Editing a minibinder against a PadR family regulator

The binder covers a patch of the target made of a helical face, an adjoining pair of strands and an arginine-rich loop. The target is a PadR family transcriptional regulator from Alphaproteobacteria, possibly a single domain of it, and the binder is a helical protein of 90 residues.

Target sequence: MARAPNTSPQAIKLFSAMVSGANQWRHGYDLMQASGLKSGTLYPLLIRLTESDLLESQWSETEGGRPRARQVYRLTKNGISFASSLLAEECVRDLFKPVASP

Starting binder: HLLTMDEALAEFKAKVNKLMKKSNGKYSRAKLRRILREIARELRKKAARRTVRSVILAEIGYLSHKADMEGDEEAEEMAEILAEILKEYQ

Backbone model:
Amino acid sequence: MARAPNTSPQAIKLFSAMVSGANQWRHGYDLMQASGLKSGTLYPLLIRLTESDLLESQWSETEGGRPRARQVYRLTKNGISFASSLLAEECVRDLFKPVASP
Amino acid sequence: HLLTMDEALAEFKAKVNKLMKKSNGKYSRAKLRRILREIARELRKKAARRTVRSVILAEIGYLSHKADMEGDEEAEEMAEILAEILKEYQ
């Protein structure tokens, strides 16, 4: 039985970190800090999400400073839609817990 | 039996750290490239291509951060070299 792709708790953490400021290109280190994911979890996830067209990546080099090759990521339009739906689903699931709200 | 992502990352990071200590900023770009390519090729014998891609990306992220925070020119150069090597594992 195949599980639904890109819906793991780790994916939810990454999407949560990326939806605010979704137009910004983010370095992997910044994403580790924002999501709380370790590099051993983050980077396979980044590759899978890029292959699914939920993220896009590019190499970033600075002008005016020293050149460097850094990979940066942001959500695609498909990724924003997918992440928004997934996060809304997670919120609804949490509302059905047996807890009285004042 | 192929290495997991965690095992591959630990092995690769250990070898890159050892290279940095041995080099102490004195190795040429060509020598760094030759050694880094060999490290990646050895890892590929024990890990899937997708795993090697992930490991190289993770190390680029670490080395780029180290270069930014410490002004470590060799770390920046190694990150650039690994970015070139990564193209071989697309």
């Amino acid at each position: 039985m195949a599980r639904a792709p890109n819906t793991s708790p780790q994916a939810i953490k990454l999407f949560s970190a990326m939806v605010s400021g979704a137009n910004q290109w983010r370095h992997g280190y910044d994403l580790m800090q924002a999501s709380g994911l370790k590099s051993g979890t983050l980077y396979p996830l980044l590759i899978r999400l890029t292959e699914s067209d939920l993220l896009e990546s590019q190499w970033s080099e600075t002008e005016g400073g020293r050149p460097r090759a850094r990979q940066v990521y942001r959500l695609t339009k498909n990724g924003i839609s997918f992440a928004s739906s997934l996060l809304a689903e997670e919120c609804v699931r949490d509302l059905f817990k047996p807890v009285a709200s004042p | 039996h192929l290495l997991t992502m965690d095992e591959a990352l630990a092995e690769f990071k250990a070898k890159v750290n050892k290279l940095m200590k041995k080099s102490n900023g004195k190795y040429s770009r060509a020598k760094l490239r030759r050694i880094l390519r060999e490290i990646a090729r050895e890892l590929r014998k024990k890990a899937a291509r997708r795993t090697v891609r992930s490991v190289i990306l993770a190390e680029i992220g670490y080395l780029s951060h180290k270069a930014d925070m410490e002004g470590d020119e060799e770390a920046e150069e190694m990150a650039e070299i690994l970015a070139e090597i990564l193209k071989e594992y697309q």

The target's helices present Y29, M32, S39, G40, Y43, P44, I47, R48 and E51. Its strands carry W59 and Q71, and the loop runs from R66 to R70. The binder lays helix 3 across this surface, flanked by helices 1 and 4. Every structure and every verdict on binding here comes from computation, not experiment. Each step edits the binder and is compared with the template, the best design so far.

Step 1, S54E + A67S + D68N, ranks far lower, and no reliable bound arrangement emerges. In the template, S54 lies against target Y43 and P44, D68 forms salt bridges with target R68 and R70, and A67 has no steady partner. Crowding a glutamate against two rings and neutralizing the aspartate could each be costly.

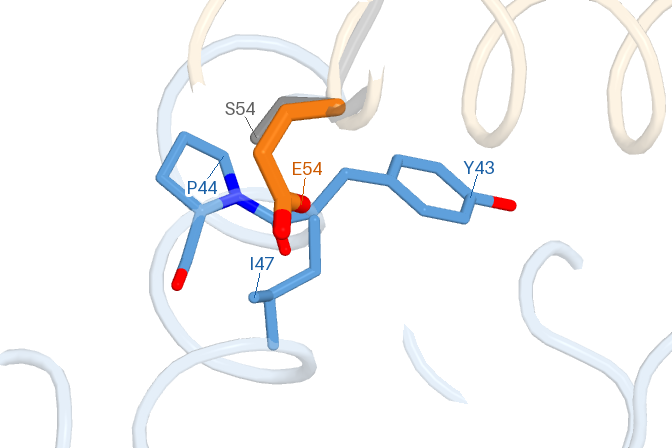
S54E near target Y43, P44 and I47, with the variant laid onto the earlier pose, the old side chain gray, the new one orange and target residues blue. Here and below, any dashes link polar atoms that lie close in one sampled model; the text counts only contacts that most of the models share.

Step 2, L57R + A67P, is predicted to bind much more weakly, again without a dependable pose. L57 rests among target Y43, I47 and Q71, a largely nonpolar setting for arginine. Position 67 has no lasting target contact, but proline there may disrupt helix 3.

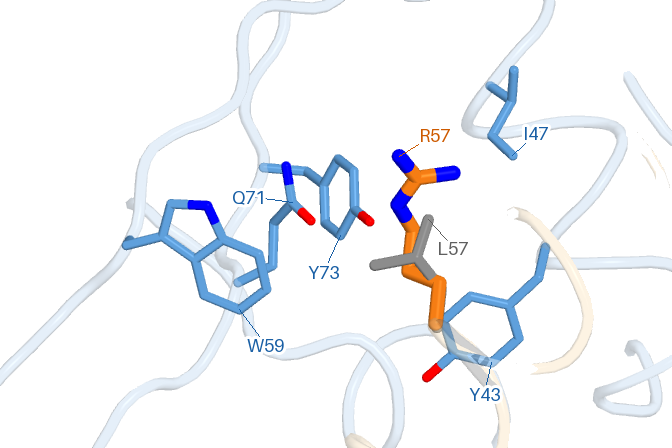
L57R laid onto the earlier pose, with target Y43, I47, W59, Q71 and Y73.

Step 3, R53M, leaves the ranking about level. Methionine keeps the arginine's contact with target I47 but gives up its salt bridge to E51, while binder E76 gains one with R68. The E51 pairing appears dispensable or compensated. The template keeps R53.

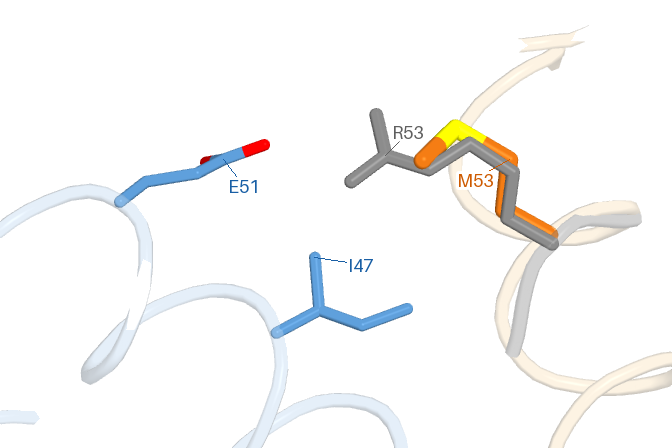
R53M beside target I47 and E51.

Step 4, A58F + G61H + S64Q, is computed to be strongly unfavorable, and the binder's placement becomes uncertain. Originally A58 touches target Y43, G61 grazes H27 and Y43, and S64 meets R70. Enlarging all three may hold helix 3 off the surface.

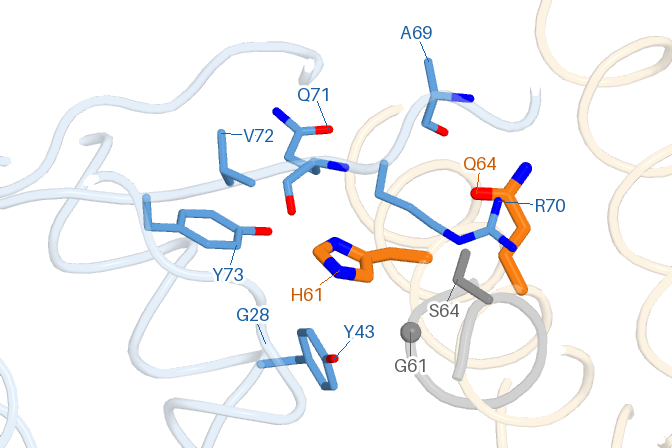
G61H and S64Q, with target residues including Y43, A69, R70 and Q71.

Step 5, L9R + E76Y, ranks far lower and yields no trustworthy complex. L9 only brushes target S39 and G40, while E76 lies against R68. Adding a positive charge and removing a negative one plausibly suits this arginine-rich site poorly.

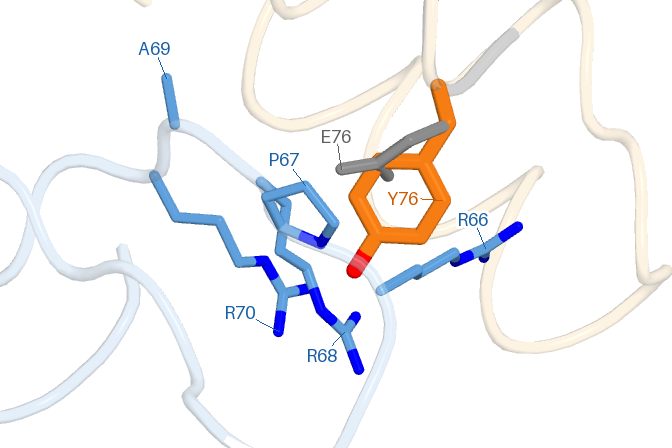
E76Y laid onto the earlier pose, beside the target loop from R66 to R70.

Step 6, A58I + E80N, is expected to reduce affinity sharply, with no settled pose. Isoleucine adds branched bulk where alanine meets target Y43, and asparagine removes a charge that only skims A69. Either could be responsible.

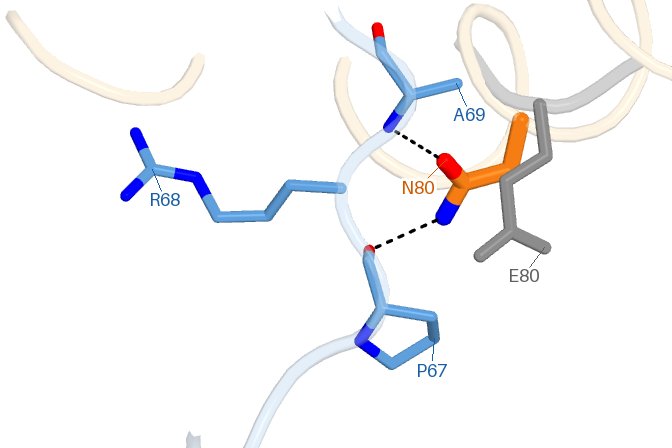
E80N near target P67, R68 and A69.

Step 7, R50L + S64G, ranks higher. Position 50 trades a salt bridge with target E51 for contact with I47 and R48. At 64, serine's contact with target R70 gives way to a backbone hydrogen bond, perhaps because glycine lets the loop approach more closely. The two contributions cannot be separated, and both edits enter the template.

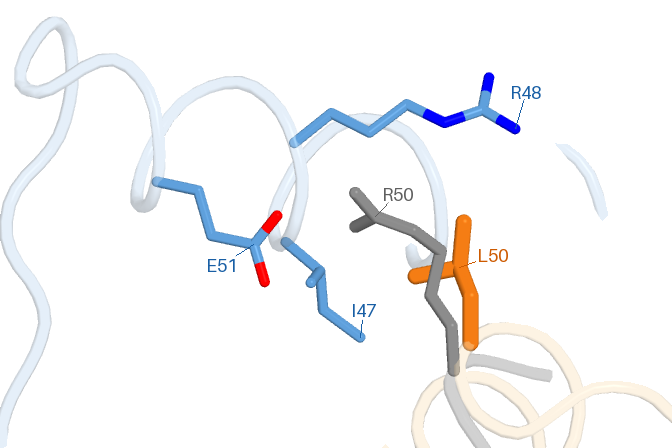
R50L with target I47, R48 and E51.

Step 8, L9V + H65T + A83K, is predicted to bind more tightly. V9 settles against target P44, where leucine only brushed S39 and G40. H65 touched Y29, whereas the smaller T65 nestles among target Y29, M32, S39 and Y43 and hydrogen-bonds to Y43. K83 keeps alanine's contact with target W59 and reaches A69.

The binder also shifts. Its M5 moves from target G40 to I47, D6 gains a salt bridge with R48, and S54 gains a hydrogen bond to E51, while L50 leaves I47 and R48. All three edits are carried forward.

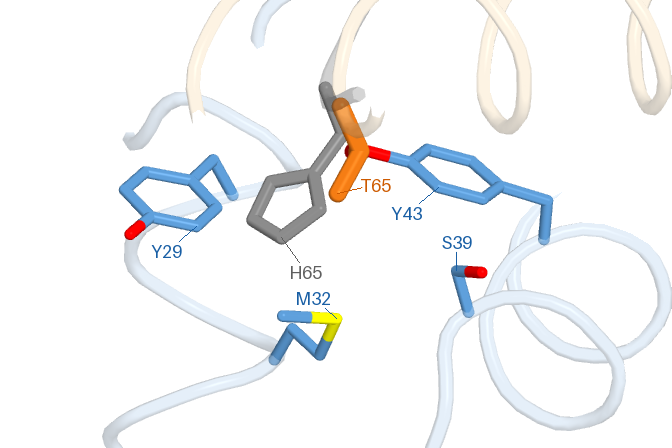
H65T among target Y29, M32, S39 and Y43, with the old binder laid onto the new pose.

Step 9, M5Q + Y62D, is computed to be very unfavorable. Q5 keeps target P44 but loses I47, and D62 only grazes M32 and S39, where tyrosine lay against S39. The pose moves, breaking the links from binder D6 to R48, S54 to E51 and the G61 backbone to Y43. Both positions may need more nonpolar surface than these replacements offer.

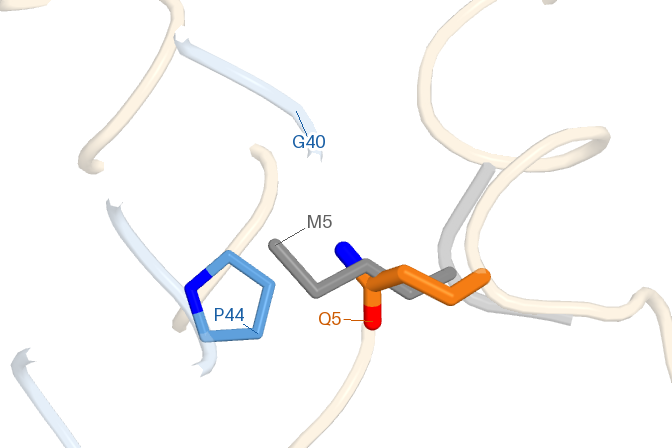
M5Q near target G40 and P44, with the old binder laid onto the new pose.

Step 10, I60F + L86M, ranks much lower. Both positions still touch target W59, but F60 loses isoleucine's contact with A69, and binder L57 comes away from W59. A rigid ring may fit poorly among the side chains around this tryptophan, though M86 could share the blame.

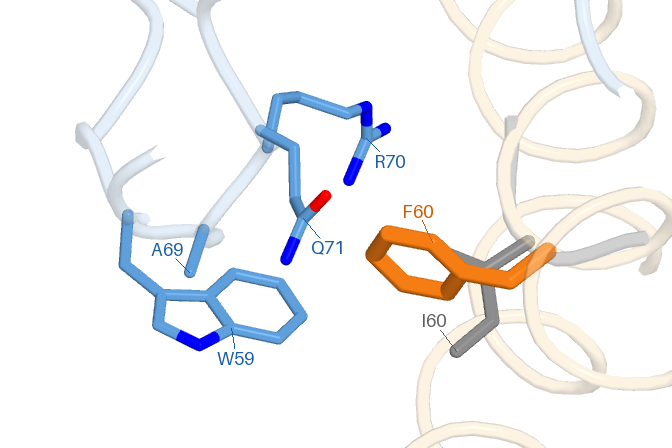
I60F with target W59, A69, R70 and Q71.

Step 11, K83A, is expected to reduce affinity greatly. Alanine retains target W59 but cannot reach A69. The binder slides, M5 returns from target I47 to G40, and the D6 salt bridge and S54 hydrogen bond disappear. This single reversal undoes several gains of step 8, suggesting that lysine's long side chain helps set the whole pose.

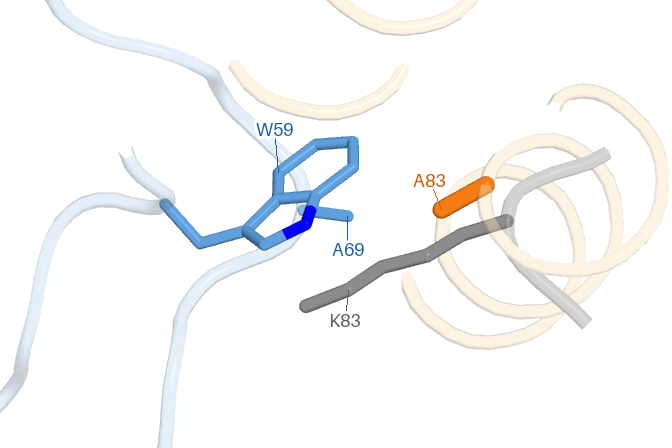
K83A beside target W59 and A69.

Step 12, M5F, is predicted to bind more tightly. Phenylalanine keeps methionine's contacts with target P44 and I47 and adds R48, probably because its broad ring covers more of that helix. The gain comes despite losing the hydrogen bond from the binder's G61 backbone to Y43. F5 joins the template.

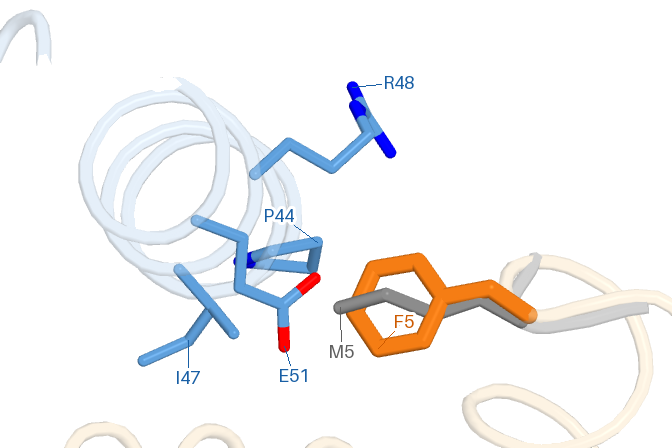
M5F with target P44, I47, R48 and E51.

Step 13, D6S + A58L + I60V, ranks far lower. S6 loses the salt bridge with target R48, while V60 keeps W59 and A69. L58 extends beyond target Y43 to P44 and I47, but binder F5 loses P44, I47 and R48. The larger leucine, the missing charge or both may dislodge helix 1.

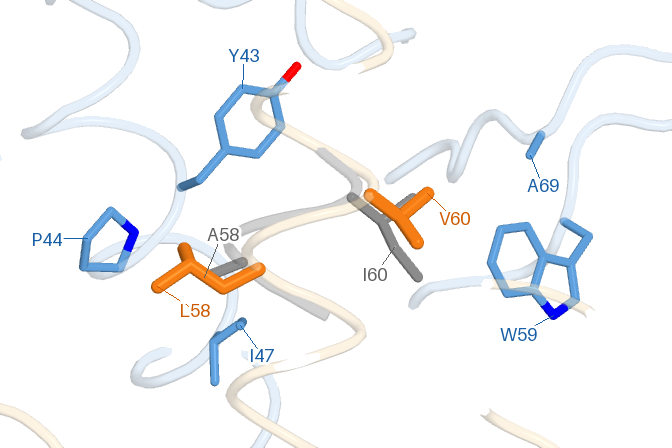
A58L and I60V with target Y43, P44, I47, W59 and A69.

Step 14, D6Q, is computed to be unfavorable. Glutamine finds no steady partner in place of the salt bridge with target R48, and binder T65 also loses Y29. As a lone edit, it suggests that the charge at 6 is useful and that its loss contributed in step 13.

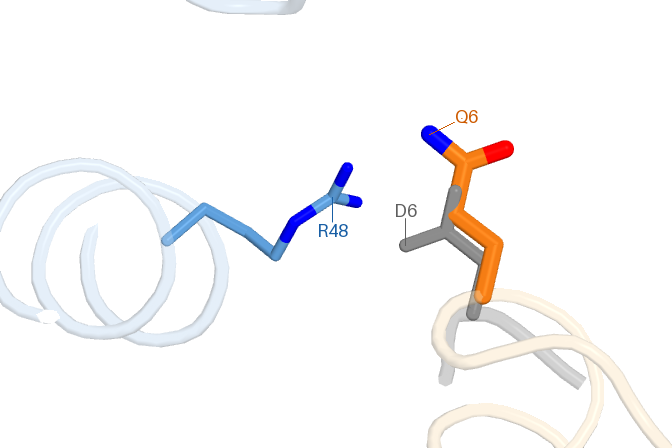
D6Q beside target R48.

Step 15, A58V + Y62M, is expected to enhance affinity. V58 adds target P44 and I47 to alanine's contact with Y43, and flexible M62 keeps S39 while gaining Y43. Valine reaches the same residues as leucine did, perhaps with less crowding. However, every variant at 58 came with other edits, so a size limit remains an inference. Both edits enter the template.

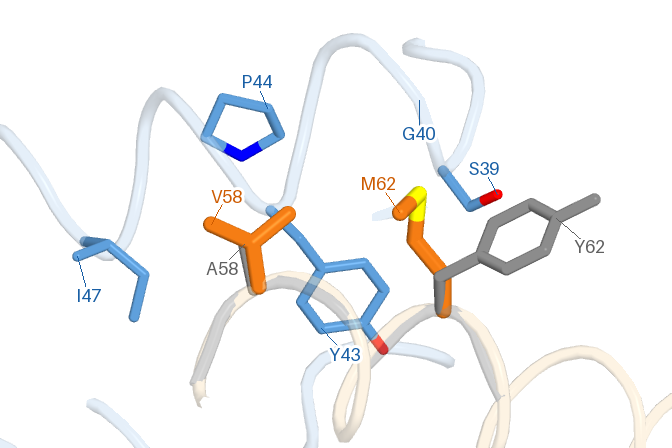
A58V and Y62M with target S39, G40, Y43, P44 and I47.

Step 16, F5M + L86T, ranks about the same. F5, by now touching target P44 and R48, gives way to a methionine touching I47, and T86 loses leucine's contact with W59. The contacts do not explain why this costs so little after step 12. The template keeps F5 and L86.

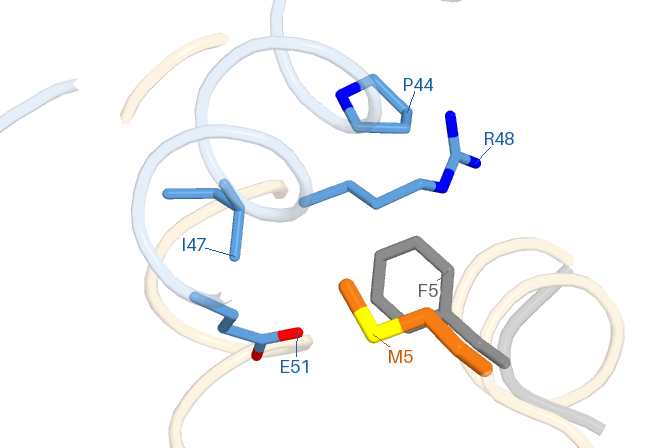
F5M with target P44, I47, R48 and E51.

Step 17, M62E + T65E, is predicted to bind more weakly. E62 keeps target Y43, and E65 keeps Y29, M32 and the hydrogen bond to Y43, but both lose S39. Two neighboring negative charges on this uncharged patch may be costly to shield from water.

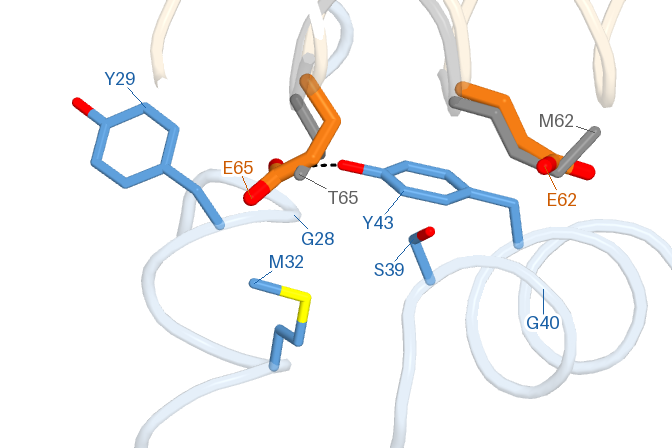
M62E and T65E with target residues including Y29, M32, S39 and Y43.

The best design is the template from step 15, carrying M5F + L9V + R50L + A58V + Y62M + S64G + H65T + A83K. It ranks far higher than the start, and its interface is predicted with confidence.

Final binder: HLLTFDEAVAEFKAKVNKLMKKSNGKYSRAKLRRILREIARELRKKAARLTVRSVILVEIGMLGTKADMEGDEEAEEMAEILKEILKEYQ

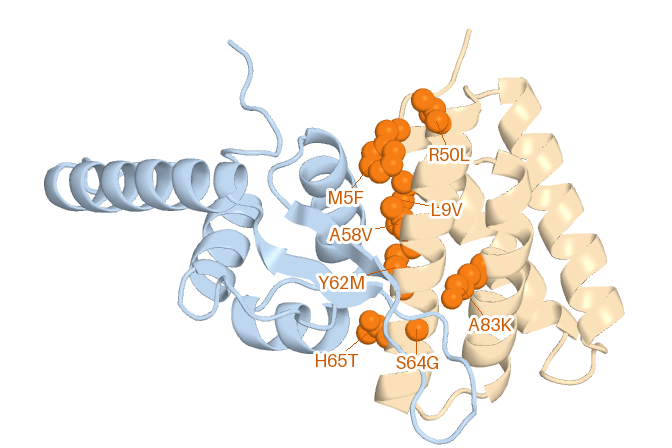
The final complex, with the target pale blue, the binder pale orange and side chains that differ from the start as orange spheres.

Against this target, the predictions favor a nonpolar center on helix 3. Binder L57, V58 and M62 cover target Y43, P44 and I47, while L57 and I60 meet W59. Small residues complete the fit: S54 hydrogen-bonds to target E51, the G64 backbone to R70 and T65 to Y43, with T65 and M69 also touching Y29. Most of these preferences rest on combined edits or modelled contacts alone.

Single edits give firmer support to an acid at binder position 6 facing target R48, and to a long lysine at 83 spanning W59 and A69. Position 5 favors a large nonpolar side chain, though phenylalanine's advantage may depend on context. Binder D68 and E76 supply negative charge to the target's arginine loop, while the side chains at 53 and 86 seem more negotiable.

The predictions argue against shortening K83 to alanine or neutralizing D6. More tentatively, they discourage removing acids near the loop, placing charges at 54, 57, 62 or 65, putting proline in helix 3, and adding bulk beyond valine at 58 or beyond the template's residues at 60, 61 and 64.